# Fitting a minibinder to a plant U-box protein

A glutamine on one of the target's helices sat among greasy binder side chains as this design run began. The target was a U-box domain-containing protein from Pentapetalae, possibly just one domain of it, and the binder was an 84-residue miniprotein. Every structure and binding effect described here was computed, and none was measured.

Target sequence: MLMWSHGRREREKASGFVGMGLVPLLLDIIVEGNKGICEKALGVLDVVCDSEEGKESARSDALTVPLVVKKILRVSELGTEFSVSILWKVVVGGNEGRVVEALELGAFQKLLVVLQVGCGEGTKDKVTELLKLMNAYRDKLDCFDSSMGFKFKQIKRP

Starting binder: MDKEAVELLAKFARIVEPGAKIFYEDGRLKLEAKFNDNVLIIEILDDGFRLTYYDKDSNIWFSIKLTYEEVKDMVDIYEEKLEE

Predicted complex (target, then binder):
């Protein structure tokens, strides 16, 4: 048989590694690893999800959404950024079932906390897009607008 | 006013940061946290909370109603983070 081993010839090609089960392997590492290992595995998974094959593999794996949501705010600042980025890639433009699943797992509350503790501008954009998407399924949105359309009464002195 | 709601807001204030302010306005207890040009306000309602977020750089704002359980989850998330 003349079939190529994807692992040997395609070490430098991410799509070959995805075909050999890279995503399930990364998810297993994320489950079992300490914070340092987990952060690195999340970083690799984030890059893998830039490819269509990697994204499709992550979307089809039942563990992706639960693990990624669980890791938000639990690994490191980078771990949170990677987790948000992966969730965004899997959920945005994808199956509505993944949005509902993330909601049921408490992702909405975690993302609100991420906004408060602070994150990079790219991560902030992804968080707010995810919140907007998830809020549509919560049926609780009063107003969501990209303008300065609300009023706060702020205490300037006590 | 629900004592459990006030206790949750107080926990939120201590966790969020030293610069968070709790105040009364129009008979409602509120927490305000500012960071950079962003503002987060949580106010106690009769049957939950209202969270308002403003992000000047992104030109995004929203105001949403949260259940008691949703805010409790946020507090629990903070507390778990601090314990590690």
């Amino acid at each position: 048989m003349l079939m190529w081993s994807h692992g040997r010839r395609e070490r430098e090609k991410a799509s070959g590694f995805v075909g050999m089960g890279l995503v399930p392997l990364l998810l297993d590492i994320i489950v079992e690893g300490n914070k340092g290992i987990c952060e690195k595995a999340l970083g690799v998974l984030d890059v893998v999800c830039d490819s269509e094959e990697g994204k499709e593999s992550a979307r089809s794996d039942a563990l992706t959404v639960p693990l990624v949501v669980k890791k938000i705010l639990r690994v490191s600042e980078l771990g949170t950024e990677f987790s948000v980025s992966i969730l965004w890639k899997v959920v945005v433009g994808g199956n509505e079932g993944r949005v509902v699943e993330a909601l049921e797992l408490g992702a909405f509350q975690k993302l609100l906390v991420v906004l408060q503790v602070g994150c990079g501008e790219g991560t902030k954009d992804k968080v707010t897009e995810l919140l907007k998407l998830m809020n549509a399924y919560r049926d609780k949105l009063d107003c969501f607008d990209s303008s300065m359309g609300f009023k706060f009464k702020q205490i300037k002195r006590p | 006013m629900d004592k459990e709601a006030v206790e949750l807001l107080a926990k939120f204030a201590r966790i969020v940061e030293p610069g968070a302010k709790i105040f009364y306005e129009d008979g409602r207890l509120k927490l305000e946290a500012k960071f950079n040009d962003n503002v987060l306000i949580i106010e106690i309602l009769d049957d939950g909370f209202r969270l308002t977020y403003y992000d000047k750089d992104s030109n995004i704002w929203f105001s949403i109603k949260l259940t008691y359980e949703e805010v409790k989850d946020m507090v629990d998330i903070y507390e778990e983070k601090l314990e590690e």

That glutamine, Gln116, touched the binder's Val16, Phe35, Leu40 and Tyr78. The binder's fifth strand lay against the target's Phe108, Leu112, Leu115 and Leu131, while its second helix ran past the target's Gln109 and Val113. All substitutions were in the binder, and each mutant was built on and compared with the incumbent, the best design so far.

## 1. Phe23 to Arg and Glu84 to Leu

This pair was predicted to destabilize the complex severely. Phe23, on the first strand, had no steady target contact, whereas Glu84, at the chain's end, had formed salt bridges with the target's Lys35 and Arg74. Leucine cannot pair with those charges, but the mutant could not be placed reliably, and either substitution may have been responsible.

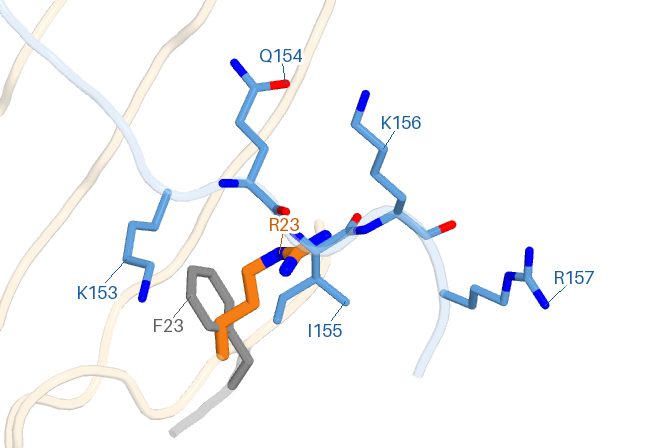
Phe23 to Arg, overlaid on the earlier pose near target residues Lys153 to Arg157, with the old side chain gray, the new one orange and the target's residues blue. Throughout, dashed lines are the polar contacts of just the one model drawn; the description keeps to bonds found in a majority of the models.

## 2. Glu70 to Ile

A large predicted loss followed. On the second helix, Glu70 had rested against the target's Gln109 and formed a salt bridge with Arg138. The mutant's binding geometry was uncertain, but swapping a carboxylate for a branched hydrocarbon probably left that arginine without a partner.

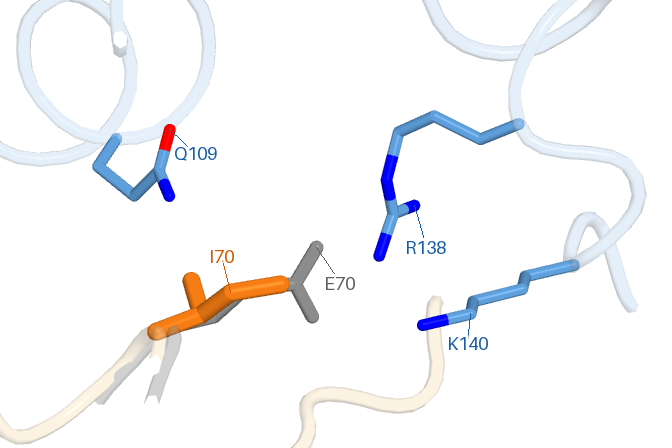
Glu70 to Ile, overlaid on the earlier pose beside the target's Gln109, Arg138 and Lys140.

## 3. Phe62 to Ile and Asp73 to His

The mutant was predicted to bind more weakly. Phe62, on the fifth strand, had covered the target's Leu112, Leu115 and Leu131, and Asp73, on the second helix, had hydrogen-bonded to Gln109. Reduced hydrophobic cover or a disturbed hydrogen bond could each explain the result, and no dependable pose emerged.

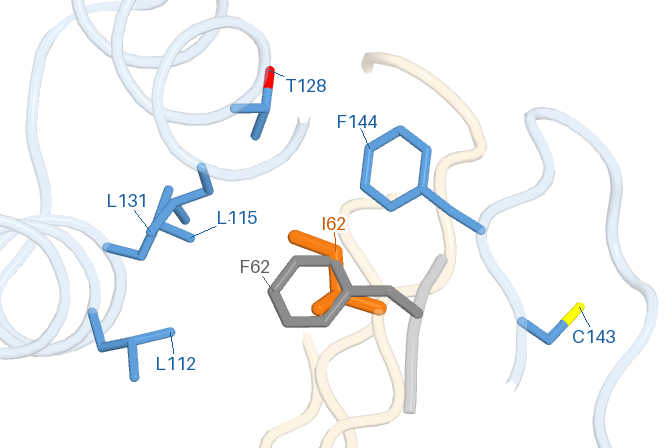
Phe62 to Ile, overlaid on the earlier pose near the target's Leu112, Leu115, Thr128 and Leu131.

## 4. Trp61 to Ile

This substitution was predicted to diminish binding. Trp61, also on the fifth strand, had no consistent contact with the target, and the mutant's placement was unresolved, so the contacts offered no explanation.

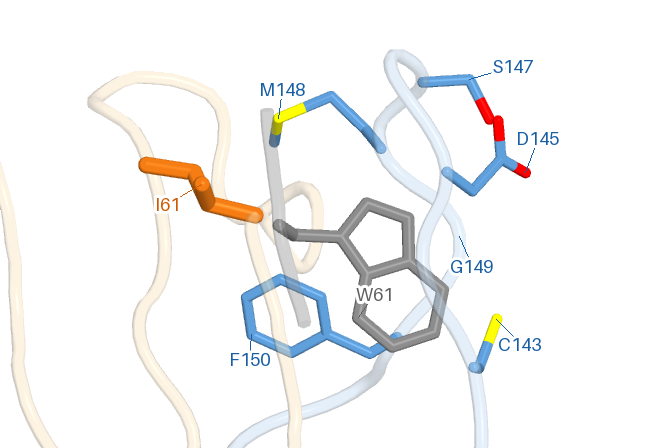
Trp61 to Ile, overlaid on the earlier pose near the target's Cys143, Asp145, Met148 and Phe150.

## 5. Ile60 to Leu

Moving this side chain's branch point brought a predicted loss. Ile60, on the fifth strand, had only grazed the target's Thr128, and the mutant gave no trustworthy pose. Isoleucine favors strands more than leucine does, so the cost may have arisen within the binder.

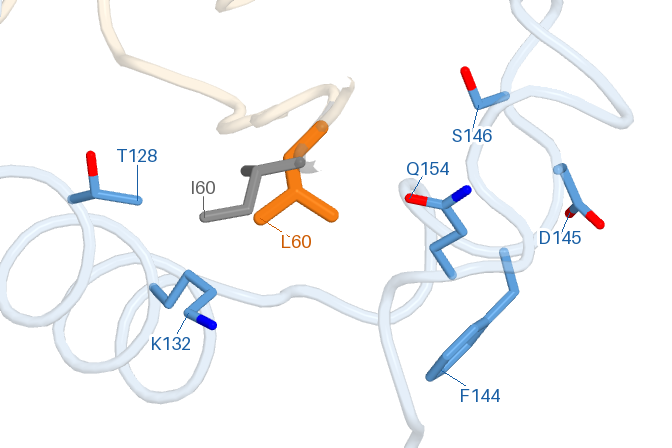
Ile60 to Leu, with the target's Thr128, Lys132 and Phe144 among the residues drawn.

## 6. Ile77 to Tyr

Tyrosine here was predicted to diminish binding sharply. From the second helix, Ile77 had nestled against the target's Gln109, Lys110 and Val113. A long, rigid ring may not fit that space, although the mutant's position was too uncertain to show a clash.

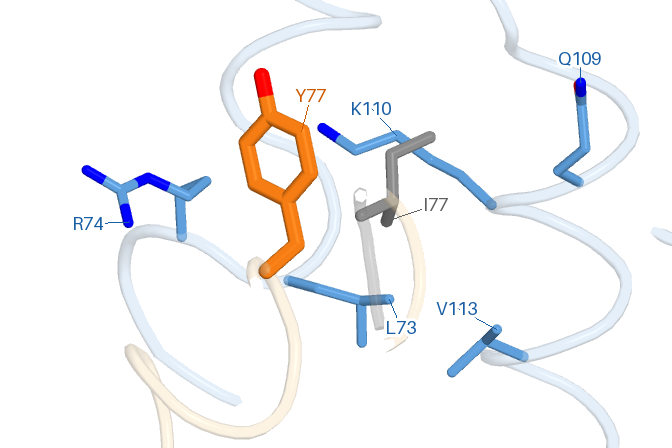
Ile77 to Tyr beside the target's Leu73, Arg74, Gln109, Lys110 and Val113.

## 7. Asp55 to Glu

The longer acid was predicted to destabilize the complex. Asp55, on the fourth strand, had lain against the target's Lys124 and formed a salt bridge with it. Glutamate kept the charge, so reach or flexibility may have mattered, but there was no reliable model to check. The starting design remained the incumbent.

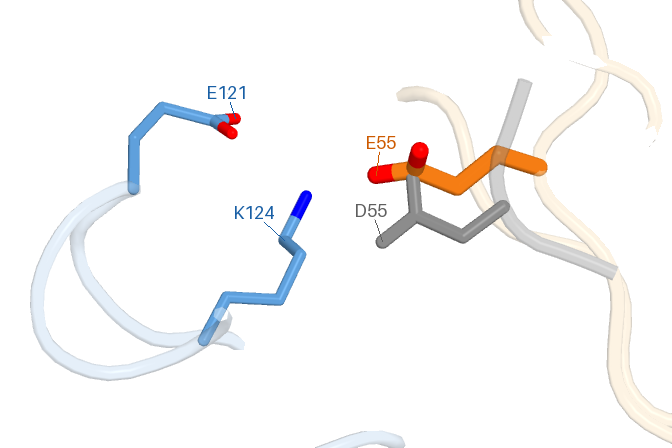
Asp55 to Glu, overlaid on the earlier pose beside the target's Glu121 and Lys124.

## 8. Lys81 to Tyr

This mutant was predicted to bind more tightly and became the incumbent. Lys81, late in the second helix, had touched the target's Leu73. Tyrosine kept that contact and also reached Val117, plausibly because a broad ring covers nonpolar surface better than a thin, charged chain. Elsewhere, the binder's Trp61 met the target's Lys153, while Tyr78 gave up its hydrogen bond to Gln116.

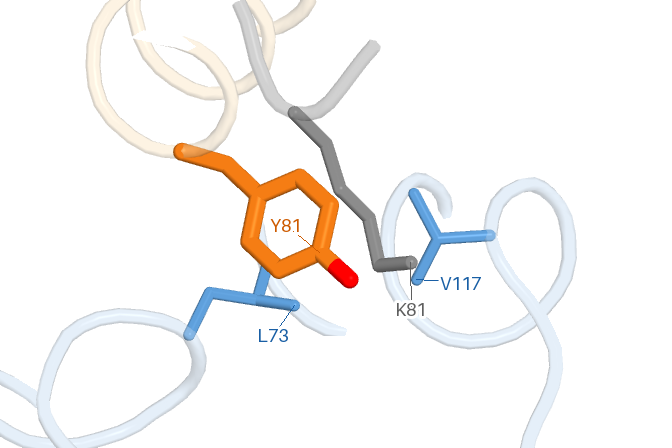
Lys81 to Tyr beside the target's Leu73 and Val117.

## 9. Gly48 to His and Lys65 to Pro

Together these produced a predicted gain, and both were kept. Gly48, in a loop, had no steady contact, but histidine reached the target's Met148. On the fifth strand, proline preserved Lys65's backbone hydrogen bond to the target's Arg138 and added packing against Phe144. Either new contact could have helped.

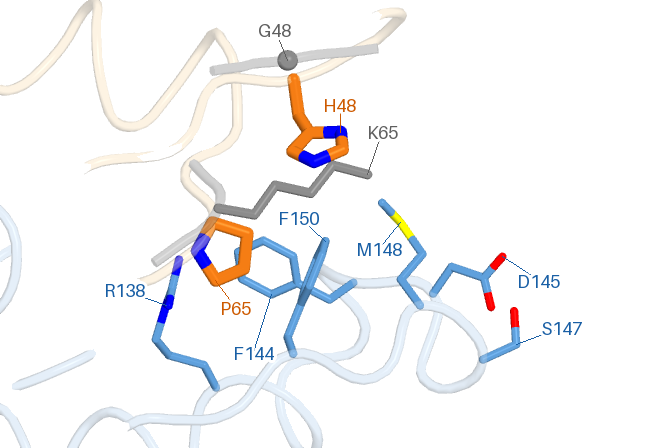
Lys65 to Pro and Gly48 to His, with the target's Arg138, Phe144, Met148 and Phe150.

## 10. Ser58 to Asn

Asparagine was predicted to boost binding and was carried forward. Ser58, in a loop, had brushed the target's Glu121, while its replacement held no steady contact, suggesting an indirect effect.

The binder shifted, moving its Tyr53 from the target's Leu115 to Leu112, and its Trp61 from Lys153 to Leu115 and Lys124. The salt bridge from Asp55 to the target's Lys124 was lost.

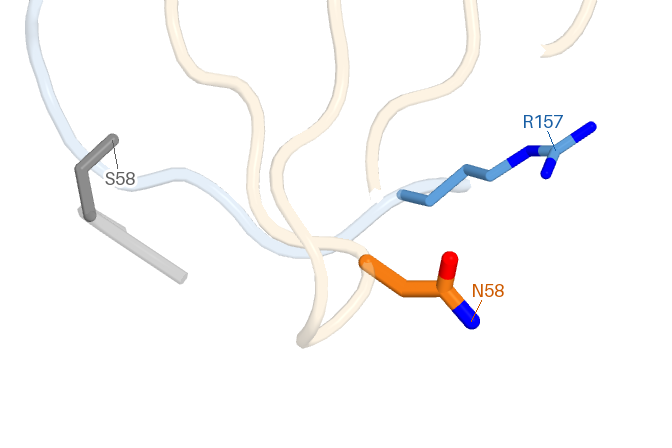
Ser58 to Asn near the target's Arg157, with the old binder overlaid on the new pose.

## 11. Tyr53 to Phe and Tyr78 to Met

The pair was predicted to stabilize the complex, giving a new incumbent. On the fourth strand, Tyr53 had touched the target's Leu112, and phenylalanine added Leu115 and Gln116. On the second helix, methionine kept Tyr78's contacts with the target's Val113, Gln116 and Val117.

The binder's Asn36 gained a hydrogen bond to the backbone of the target's Val117, and the backbone of Asn38 gained one to Gln116, though some packing was lost elsewhere. Shedding hydroxyls may have suited this largely nonpolar patch, but neither substitution was tested alone.

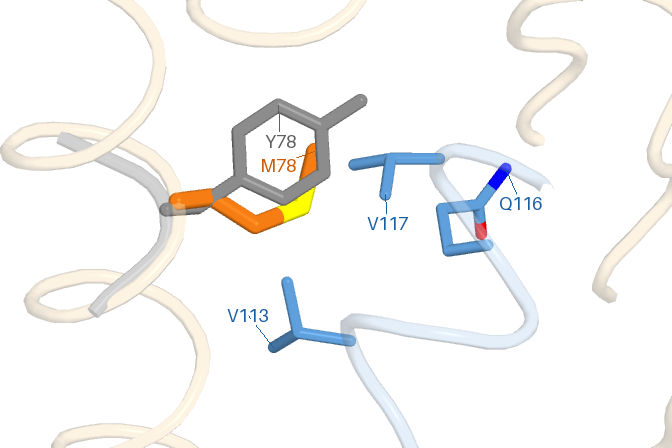
Tyr78 to Met beside the target's Val113, Gln116 and Val117.

## 12. Ser63 to Arg

Predicted binding was essentially unchanged, so serine stayed. On the fifth strand, Ser63 had shared a backbone-to-backbone hydrogen bond with the target's Lys151. Arginine only skimmed Gly149 and Phe150, which suggested that the bond mattered little.

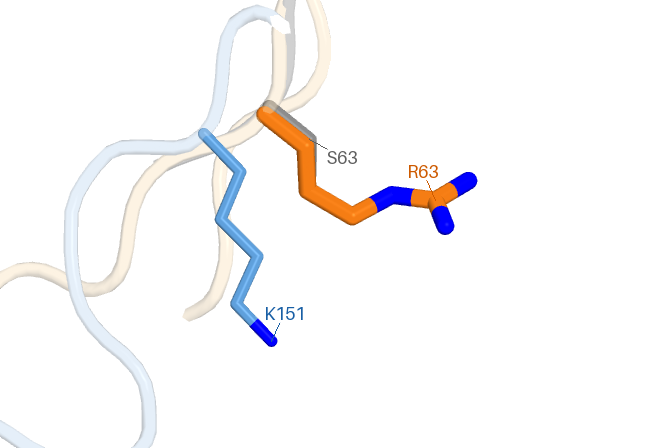
Ser63 to Arg beside the target's Lys151.

## 13. Ile64 to Phe

The mutant was predicted to bind far more weakly. Ile64, on the fifth strand, had contacted the target's Phe108, Arg138 and Phe150. The ring kept Phe108 and traded the others for Leu112, Leu131, Asn135 and Phe152.

Meanwhile, the binder's Phe35 lost the target's Val117, and the hydrogen bonds just gained by Asn36 and Asn38 disappeared. With these neighbors, the extra bulk may have disturbed the fit farther along the interface.

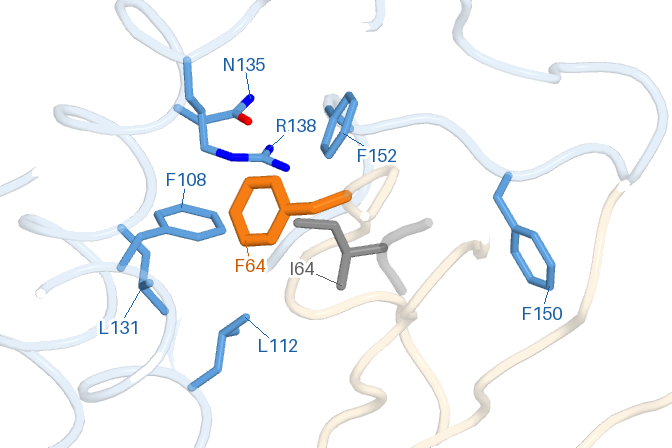
Ile64 to Phe among the target's Phe108, Leu112, Leu131, Asn135, Arg138, Phe150 and Phe152.

## 14. Phe62 to Tyr

Adding a hydroxyl caused a steep predicted loss. Phe62 had been lying against the target's Leu112, Leu115 and Phe152. In a shifted pose, tyrosine kept Phe152 but left the leucines for Thr128, Lys132 and Phe150, perhaps because burying a polar group there was costly. The binder's Asn38 also let go of the target's Gln116, and Asp57 approached the like-charged Glu121.

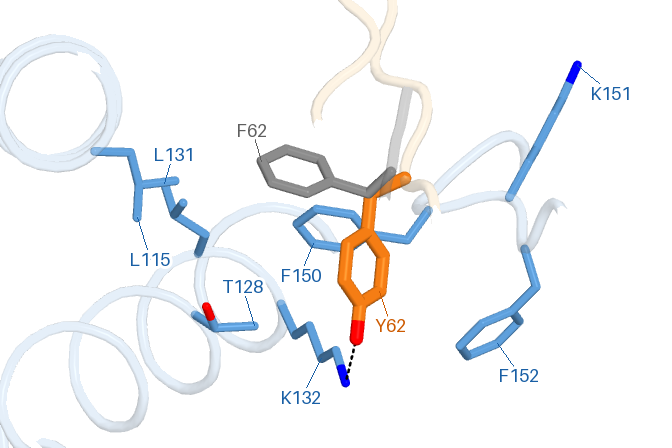
Phe62 to Tyr, with the target's Leu115, Thr128, Lys132, Phe150 and Phe152.

## 15. Phe35 to Val, Ile60 to Glu, Ile64 to Phe and Leu82 to Tyr

This combination was predicted to bind more tightly and became the incumbent. On the second strand, Val35 kept the target's Gln116 but released Val117. Tyr82, on the second helix, reached that valine, whereas Leu82 had made no steady contact. Ile60 had only brushed the target's Lys153, but glutamate formed a salt bridge with Lys132. Phe64 kept the target's Phe108 and exchanged Arg138 and Phe150 for Leu112, Leu131, Lys132 and Asn135.

The pose shifted, bringing the binder's Phe12 and Val16 onto the target's Gln116. The hydrogen bonds from Asn36 and Asn38 vanished here too, so their loss alone could not explain mutant 13. Phe64's value apparently depended on its company, and no single substitution could take the credit.

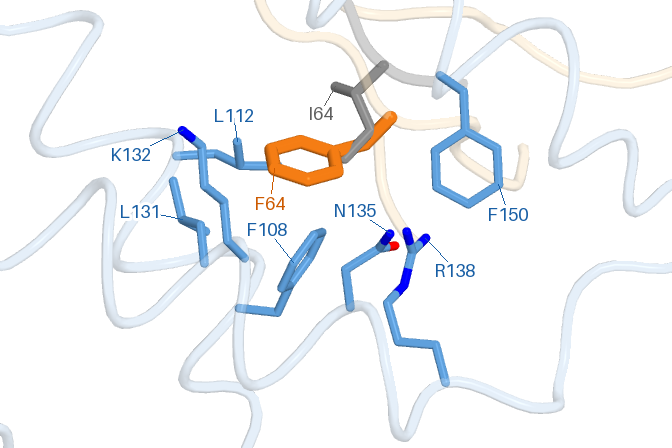
Ile64 to Phe among the target's Phe108, Leu112, Leu131, Lys132, Asn135, Arg138 and Phe150.

## 16. Phe62 to Leu and Thr67 to Ser

These substitutions were predicted to diminish binding and were discarded. Phe62 had spanned the target's Leu115, Thr128 and Lys132, while leucine held only Lys132. Neither residue at loop position 67 made steady contact.

As the pose moved, the binder's Asn58 lost a hydrogen bond to the target's Asp125, and Asp57 drew near that same acid. The smaller side chain at 62 was the likelier cause, though it was not isolated.

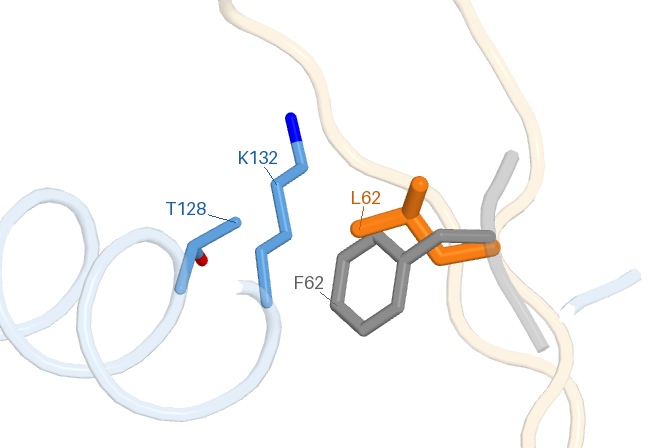
Phe62 to Leu beside the target's Thr128 and Lys132, with the old binder overlaid on the new pose.

## What this target wants from a binder

Mutant 15 was the best overall, with a confidently modelled interface and a large predicted gain over the start.

Final binder: MDKEAVELLAKFARIVEPGAKIFYEDGRLKLEAKVNDNVLIIEILDDHFRLTFYDKDNNEWFSFPLTYEEVKDMVDIMEEYYEE

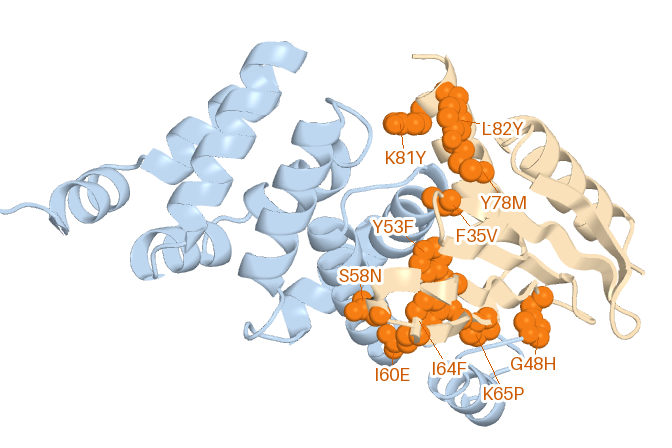
The final complex, with the target pale blue, the binder pale orange and side chains that differ from the start as orange spheres.

The predictions favored a hydrophobic center. The binder's Phe53, Phe62 and Phe64 covered the target surface around Phe108, Leu112, Leu115 and Leu131, while Phe12, Val16, Val35 and Leu40 surrounded Gln116. Along the binder's second helix, Met74, Ile77 and Met78 met the target's Val113, and tyrosines at 81 and 82 reached Val117.

Around that center, they favored acids facing the target's basic residues: Asp55 with Lys124, Glu60 with Lys132, Glu70 with Arg138, Glu80 with Arg74 and Glu84 with Lys35. Of these, only positions 55 and 70 had an acid replaced in isolation, each with a predicted loss.

The predictions argued against lengthening Asp55, making position 70 nonpolar, putting tyrosine at 77 or replacing Trp61 with isoleucine. Every mutant that replaced Phe62 also fared worse. Phenylalanine at 64 was favored only alongside other substitutions, so added bulk there is best judged with the rest of the interface.